Residue-by-residue notes on a minibinder against the bacterial ribonuclease P protein

The target is the protein component of bacterial ribonuclease P, possibly a single domain of it: MARLTFRNEERIRKRADFQRISRVGAKIQTPHFRVTICPNGLSHSRLGVTVGKKIGSAVQRNRVKRLVREFFRLNKDALPGSSDLLVMAREGAGSLNFWQVSEELKGLFRGR
The binder is a 64-residue minibinder, which started as: GPGYRVIIPEDRTPEELREFALLFGLHAERYGPEYSENIYRAAFARLAEKDPERAARVARRVAQ

Structure prediction before any mutation:
């Protein structure tokens, strides 16, 4: 139960952290997301989510953020090691439901 | 499908490449996701050019 929560220490908040991860991380492009991932040397994985104004209304952008956070909360134990993960929404992400987000992103964490 | 496009930034040191190759190689070996294998291959190829001995050690560890 507790390991399926999304805790404050699991959030990437500092601008310097976003900038460093964006610079050094491996980049993986999916149809509706750009994902940047790198080892973090911590005891846990962390998530940052970026949804630009171009993606949609504030309601749509907040929904995308919630869906990605929900996916991370449920799947963070399957990430390679302890990793920092930046997820940037791309065009069309605002219309996805949770299953679509999950299917698109689960390949980043688990094989078939 | 052909799998995910993967880009590792150009100016990575051998130690950073080792970290990527080891992390994603072990993940790909254990769980099998295509993106981890693609990151492993890309990082390993660059590491092998810069530091073949370190690359060999990574390959042995991933195979375990």
């Amino acid at each position: 139960m507790a390991r399926l929560t999304f805790r404050n220490e699991e959030r990437i908040r500092k601008r310097a952290d976003f900038q460093r991860i964006s610079r050094v991380g491996a980049k993986i492009q999916t149809p509706h997301f750009r994902v940047t991932i790198c080892p973090n040397g911590l005891s846990h994985s962390r998530l940052g989510v970026t949804v630009g104004k171009k993606i949609g209304s504030a309601v749509q952008r907040n929904r995308v953020k919630r869906l990605v956070r929900e996916f991370f909360r449920l799947n963070k134990d399957a990430l390679p090691g302890s990793s920092d993960l930046l997820v940037m929404a791309r065009e069309g992400a605002g219309s996805l439901n949770f299953w679509q987000v999950s299917e698109e992103l689960k390949g980043l964490f688990r094989g078939r | 499908g052909p799998g995910y496009r993967v880009i590792i930034p150009e100016d990575r040191t051998p130690e950073e490449l080792r970290e990527f190759a080891l992390l994603f190689g072990l993940h790909a070996e254990r769980y099998g996701p295509e993106y981890s294998e693609n990151i492993y291959r890309a990082a390993f190829a660059r590491l092998a050019e810069k530091d073949p001995e370190r690359a060999a050690r990574v390959a042995r560890r991933v195979a375990q």

The target is the protein partner of the RNA enzyme that trims precursor tRNAs. The site centers on a strand running from Ala26 to Thr30, with Arg34, Ile37 and Pro39 on neighboring strands. Around it lie Arg23, Val24 and Ala78, the loop residues Leu79 and Pro80, and the C-terminal stretch from Leu108 to Arg112. It is a mostly greasy surface edged with positive charge from Arg23, Lys27, Arg34, Arg110 and Arg112. The starting binder laid a short strand beside Lys27 and covered the rest with a loop and two helices. Every judgment of binding here comes from computed models and their scores, not from a laboratory measurement.

The first trial took the binder's Glu16 to Asp, on helix 1. The mutation was strongly disfavored by the calculation, and the parent sequence stayed as it was. Glu16 had no lasting contact with the target, and the Asp16 variant gave no placement that could be trusted. Asp keeps the negative charge and is only one carbon shorter, so the contacts don't explain so large a drop.

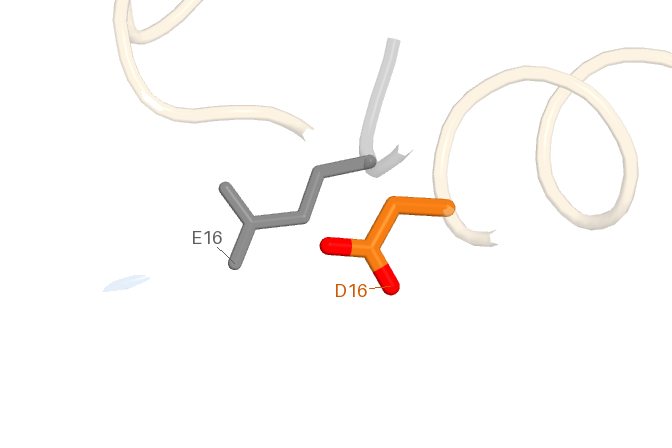
Close-up of Glu16 to Asp, laid onto the earlier design's pose, with the old side chain gray, the new one orange and any target residues blue; none is close enough to be drawn. Each close-up shows one of several predicted models, with close polar atoms joined by dashes; the discussion ignores those that don't recur across predictions.

Next came Ile39 to Met on helix 2. Predicted affinity fell, so Ile39 was kept. In the parent sequence this side chain rested against the target's Ala26, while the Met39 model was too uncertain to read contacts from. Both side chains are greasy, so the loss is probably about shape: Met is longer and floppier than the compact, branched Ile.

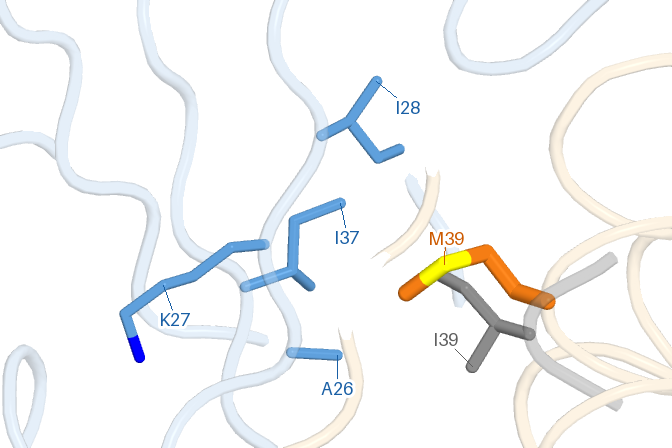
Close-up of Ile39 to Met, with target residues Ala26, Lys27, Ile28 and Ile37.

The third trial changed Pro9 to Thr in the loop after the strand. It was predicted to bind far more weakly and was dropped. Pro9 had covered the target's Val24 and Gly25, and with Thr9 the calculation no longer settled on a dependable arrangement. A likely reason is that Thr gives up both the stiffness of proline and some of its greasy surface.

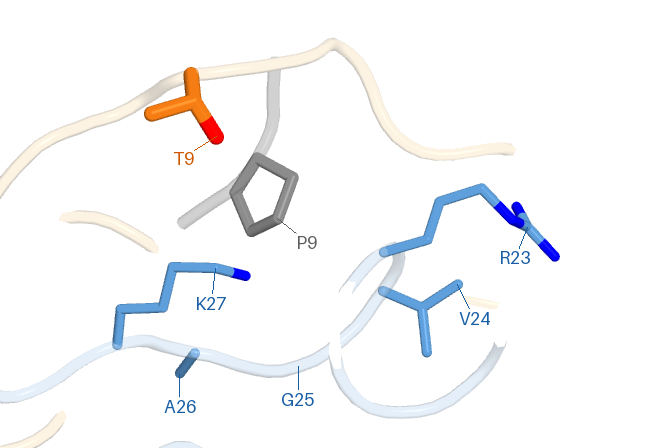
Close-up of Pro9 to Thr, laid onto the earlier design's pose, with target residues Arg23, Val24, Gly25, Ala26 and Lys27.

Trial four swapped Ile7 for Gln in the binder's strand. Predicted affinity was essentially unchanged, and the parent sequence kept Ile7. The backbone of residue 7 hydrogen-bonded with the backbone of the target's Lys27 before and after. Elsewhere, Val6 now touched Ile28 and Tyr31 touched Arg110, while Phe20 let go of Cys38. The strand pairing does not depend on which side chain is present, which may be why a polar one was tolerated.

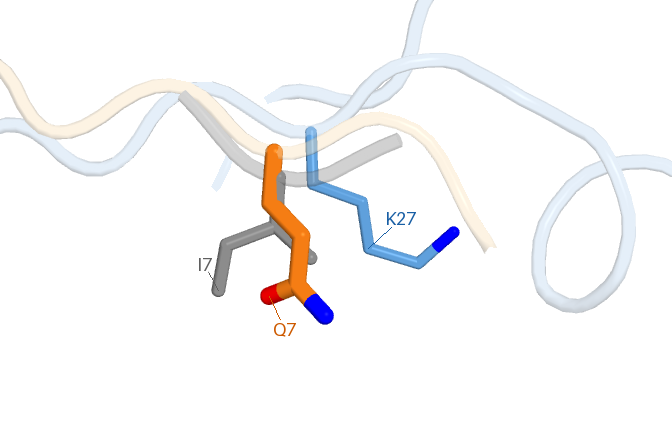
Close-up of Ile7 to Gln, with target residue Lys27.

Trial five replaced Pro33, in the loop between the helices, with Tyr. This mutation far outperformed the parent sequence in silico, and it was carried forward. Pro33 had only touched the target's Gly111; Tyr33 lay against Ala78 and Phe109 instead. Other contacts shifted too: Ile8 reached Ala26, the backbone of Ala28 hydrogen-bonded with Arg112, and Glu29 formed a salt bridge with Arg112, while Phe20 lost Cys38. The large aromatic ring probably helped by offering Phe109 a broader greasy partner.

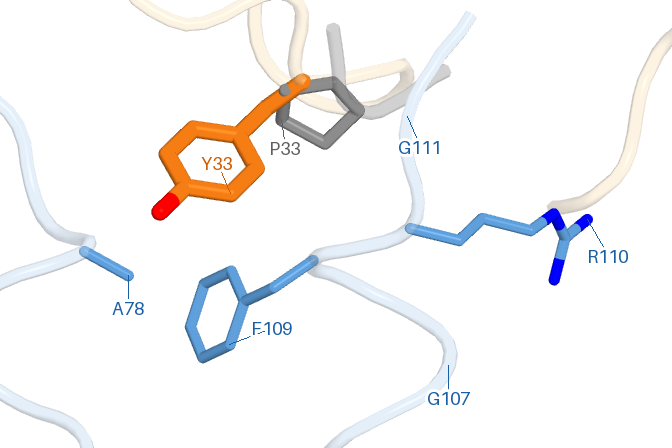
Close-up of Pro33 to Tyr, with target residues Ala78, Gly107, Phe109, Arg110 and Gly111.

With Tyr33 in place, the sixth trial made Val6 into Ile. Predicted affinity rose again, and Ile6 joined the parent sequence. Val6 had only grazed the target's Lys27 and Ile28, whereas Ile6 sat firmly against Ile28. There was a cost nearby, as Tyr4 lost a hydrogen bond to the backbone of Glu104 and its contact with Gly107. One extra carbon on an already greasy side chain seems to have been enough to fill the space over Ile28.

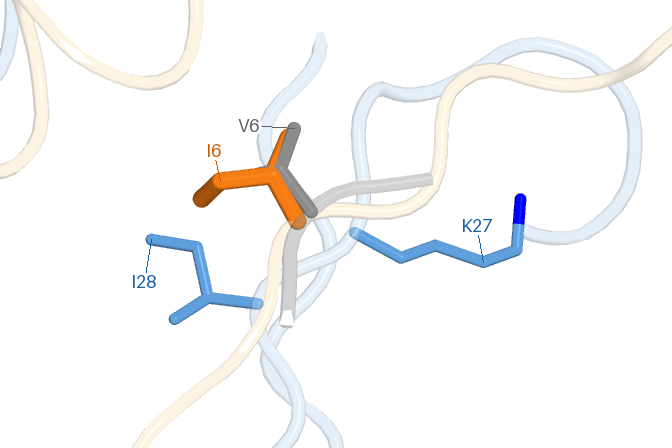
Close-up of Val6 to Ile, with target residues Lys27 and Ile28.

Trial seven returned to position 7, this time with Ile7 to Leu. The variant underperformed in silico, and Ile7 stayed. In the updated parent sequence, Ile7 also rested its side chain on the target's Lys27 and Gln29. Leu7 kept the backbone pairing with Lys27 but lost those side-chain contacts, which may account for the drop. Since Gln7 had broken even in the earlier parent, greasiness alone does not decide this position.

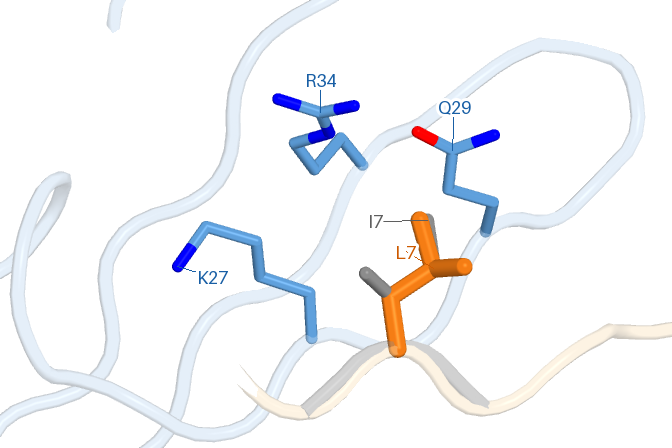
Close-up of Ile7 to Leu, with target residues Lys27, Gln29 and Arg34.

In trial eight, Ser36 on helix 2 became Tyr. The calculation disfavored it heavily, and Ser36 was retained. Ser36 had no steady contact with the target, and the Tyr36 model was not reliable enough to show any new ones. The ring may simply have been too bulky for a spot that held a small side chain.

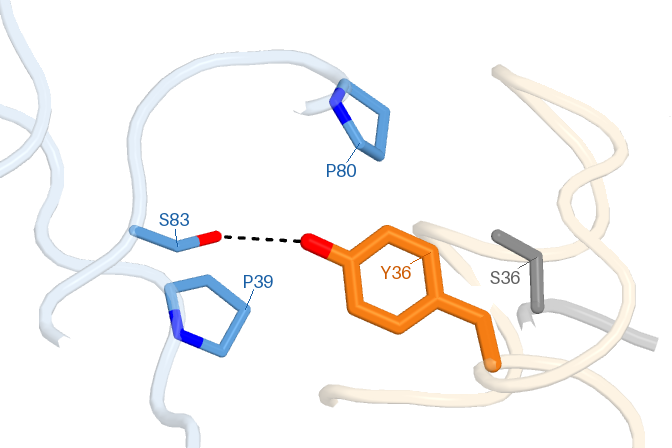
Close-up of Ser36 to Tyr, with target residues Pro39, Pro80 and Ser83.

Trial nine turned Arg30, near the end of helix 1, into Asp. Predicted binding became much weaker, so Arg30 remained. Putting a negative charge near a positively charged target sounds helpful, but Arg30 was not touching the target and Asp30 gave no trustworthy model. Nothing in the contacts accounts for the result.

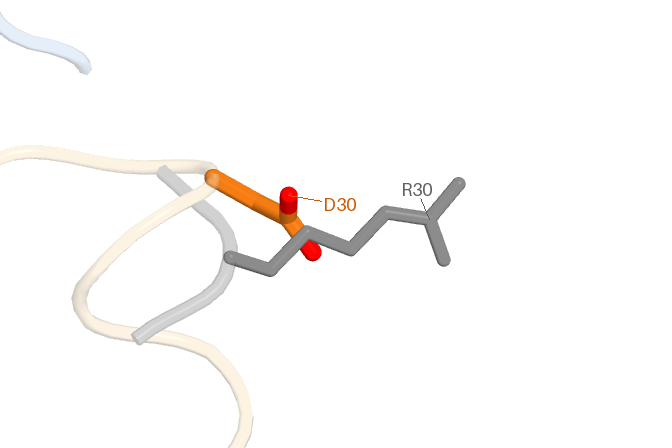
Close-up of Arg30 to Asp, with no target residue close enough to be drawn.

Trial ten was Gly32 to Asp, beside Tyr33 in the loop. It too was predicted to bind far more weakly, and Gly32 was kept. The backbone of Gly32 paired with the backbone of the target's Arg112, and no believable placement was found for Asp32. The opposite charge did not rescue it; perhaps the loop needs the freedom that only glycine has.

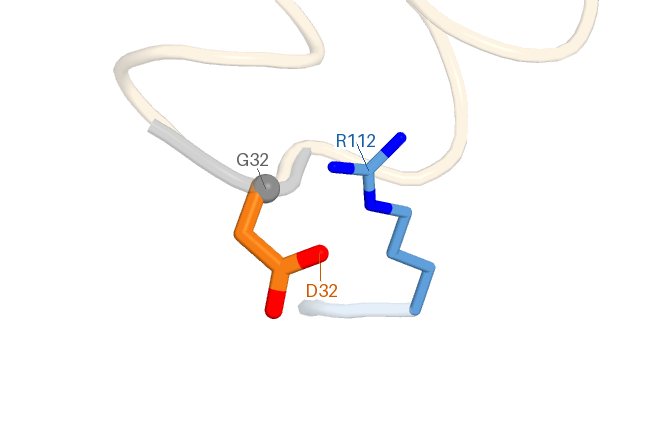
Close-up of Gly32 to Asp, laid onto the earlier design's pose, with target residue Arg112.

For trial eleven, Tyr35 on helix 2 was changed to Leu. Predicted affinity fell, and the parent sequence did not change. Tyr35 had covered the target's Ile28, Ile37, Leu108 and Phe109, and its side chain hydrogen-bonded to the backbone of Ala78. Leu35 held on to Ile28 and Leu108 only. Phe24 picked up Ala26 and Pro39, but Tyr4 lost Thr30, Ile6 lost Ile28, Ile8 lost Ala26, and Arg12 came close to the like-charged Lys27. Leu is greasy but smaller, and it cannot make the hydrogen bond.

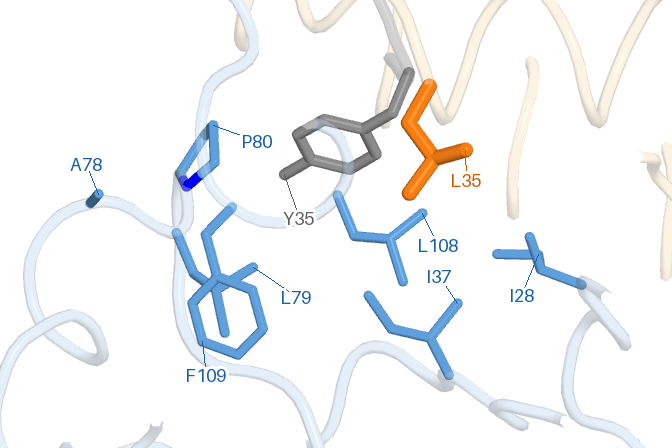
Close-up of Tyr35 to Leu, with target residues Ile28, Ile37, Ala78, Leu79, Pro80, Leu108 and Phe109.

Trial twelve put Asn in place of Arg5 in the strand. The mutation was disfavored by the calculation, and Arg5 stayed. Residue 5 paired backbone to backbone with the target's Gln29 in both models, and no other contact changed, so the interface offers no explanation for the loss.

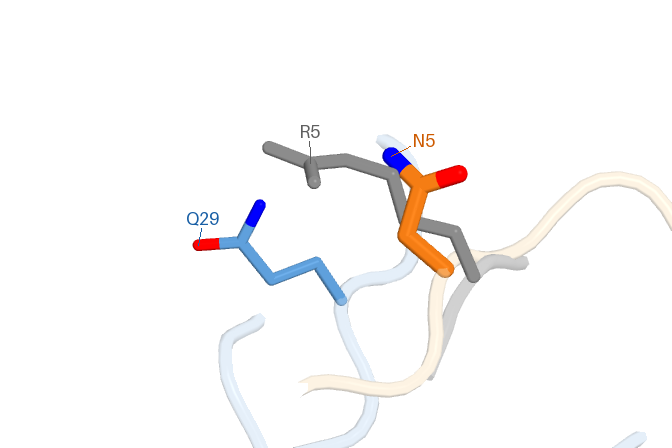
Close-up of Arg5 to Asn, with target residue Gln29.

Trial thirteen cut Ile8 down to Ala. The variant was predicted to bind much more weakly and was set aside. Ile8 had rested on the target's Ala26, and Ala8 reached nothing. The Arg112 contacts made by the backbone of Ala28 and by Glu29 also vanished. In exchange, Arg12 hydrogen-bonded to the backbone of Val24 and moved away from Arg23, while Glu16 formed a salt bridge with Arg23 and touched Val24. These polar gains did not make up for the loss, probably because Ala is too short to fill the gap.

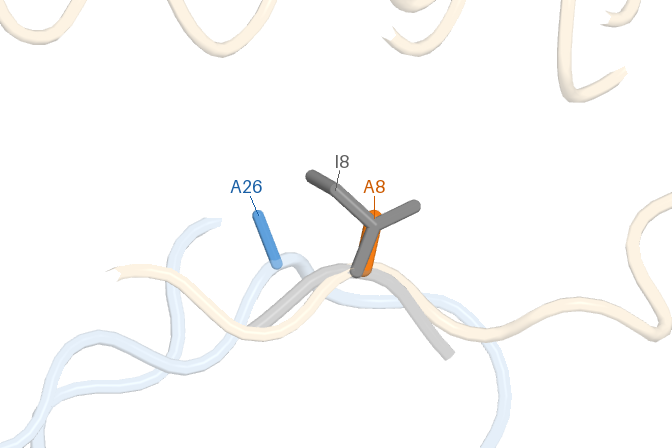
Close-up of Ile8 to Ala, with target residue Ala26.

Trial fourteen changed Ala28, on helix 1, to Glu. Predicted affinity dropped sharply, and Ala28 was kept. The backbone of Ala28 hydrogen-bonded with the target's Arg112, and the Glu28 model could not be trusted to show what replaced that. A negative charge should suit Arg112, so the trouble may be the size of the new side chain.

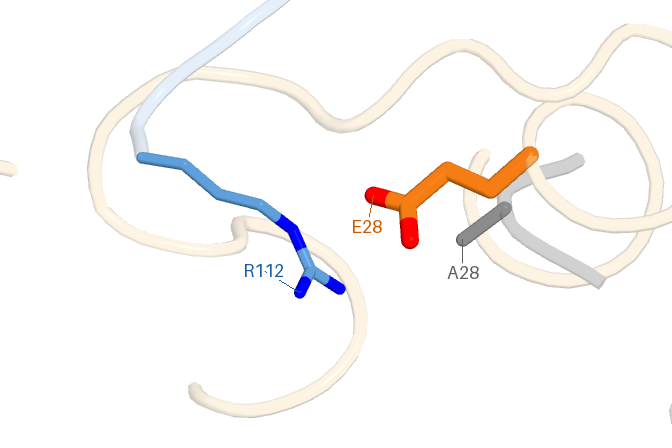
Close-up of Ala28 to Glu, with target residue Arg112.

Trial fifteen was Phe20 to Leu on helix 1. It underperformed the parent sequence in silico, and Phe20 remained. Phe20 had spanned the target's Gly25, Ala26 and Pro39; Leu20 kept the first two and lost Pro39. Around it, Pro9 traded Val24 and Gly25 for Lys27, His27 lost its hydrogen bond to the backbone of Ala78, and Arg12 gained one to the backbone of Arg23 while nearing Lys27. The smaller side chain probably could not cover the same ground.

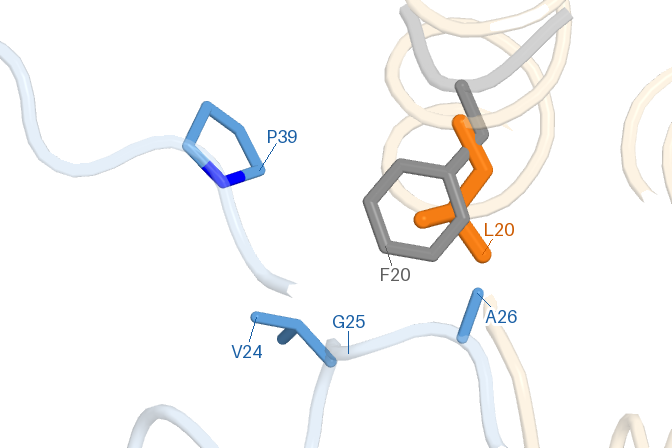
Close-up of Phe20 to Leu, with target residues Val24, Gly25, Ala26 and Pro39.

Trial sixteen tested Tyr35 again, now as Gln. It was predicted to bind far more weakly, and Tyr35 was retained. No dependable placement emerged for Gln35. Gln can hydrogen-bond but has no aromatic ring, and a polar side chain is a poor match for the greasy patch Tyr35 had covered.

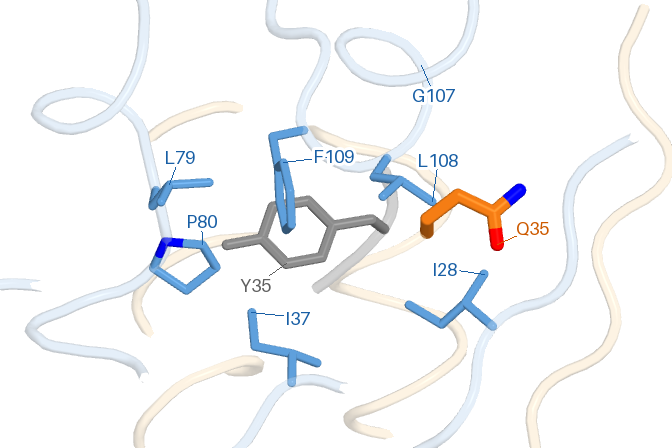
Close-up of Tyr35 to Gln, with target residues Ile28, Ile37, Leu79, Pro80, Gly107, Leu108 and Phe109.

The best design overall was therefore the starting binder with Pro33 to Tyr and Val6 to Ile, predicted to bind far more tightly than the start: GPGYRIIIPEDRTPEELREFALLFGLHAERYGYEYSENIYRAAFARLAEKDPERAARVARRVAQ

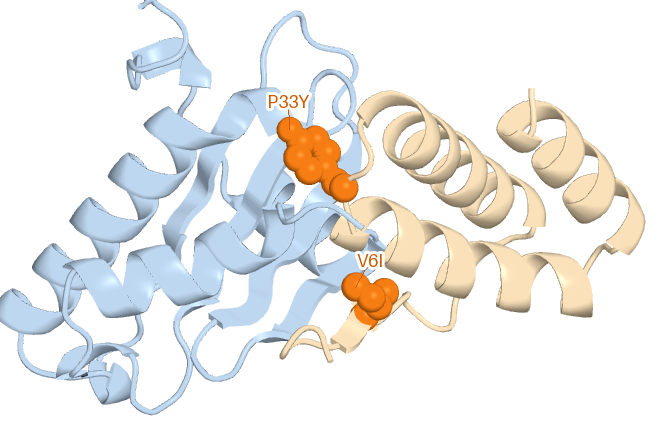
The whole final complex, with the target pale blue, the binder pale orange, and the side chains that differ from the start shown as orange spheres.

What does this target want from a binder? The predictions favor a greasy, well-filled surface over the central strand, with aromatic rings toward the C-terminal end. Tyr35 carries much of that: Leu lost ground and Gln lost far more, so the position seems to want both a ring and a polar tip. Tyr33 gave the largest predicted gain, beside Ala78 and Phe109. Ile6 and Ile8 suit Ile28 and Ala26, where a shorter side chain did worse in each case. Phe20 was preferred to Leu, and Ile39 to Met. Position 7 is looser: Gln matched Ile in one parent, yet Leu fell behind in a later one.

The target's Arg112 is met by Glu29 and Glu37 through salt bridges, and Glu34 does the same for Arg110. Those acids were never mutated, so their value is only inferred. Adding acid elsewhere is not a safe shortcut, since Asp30, Asp32 and Glu28 were all heavily disfavored. The predictions also favor leaving Pro9 and Gly32 alone in the loops, and avoiding a bulky ring at Ser36. Glu16, Arg30 and Arg5 deserve caution too, because changing them was costly in the calculation for reasons the contacts do not reveal.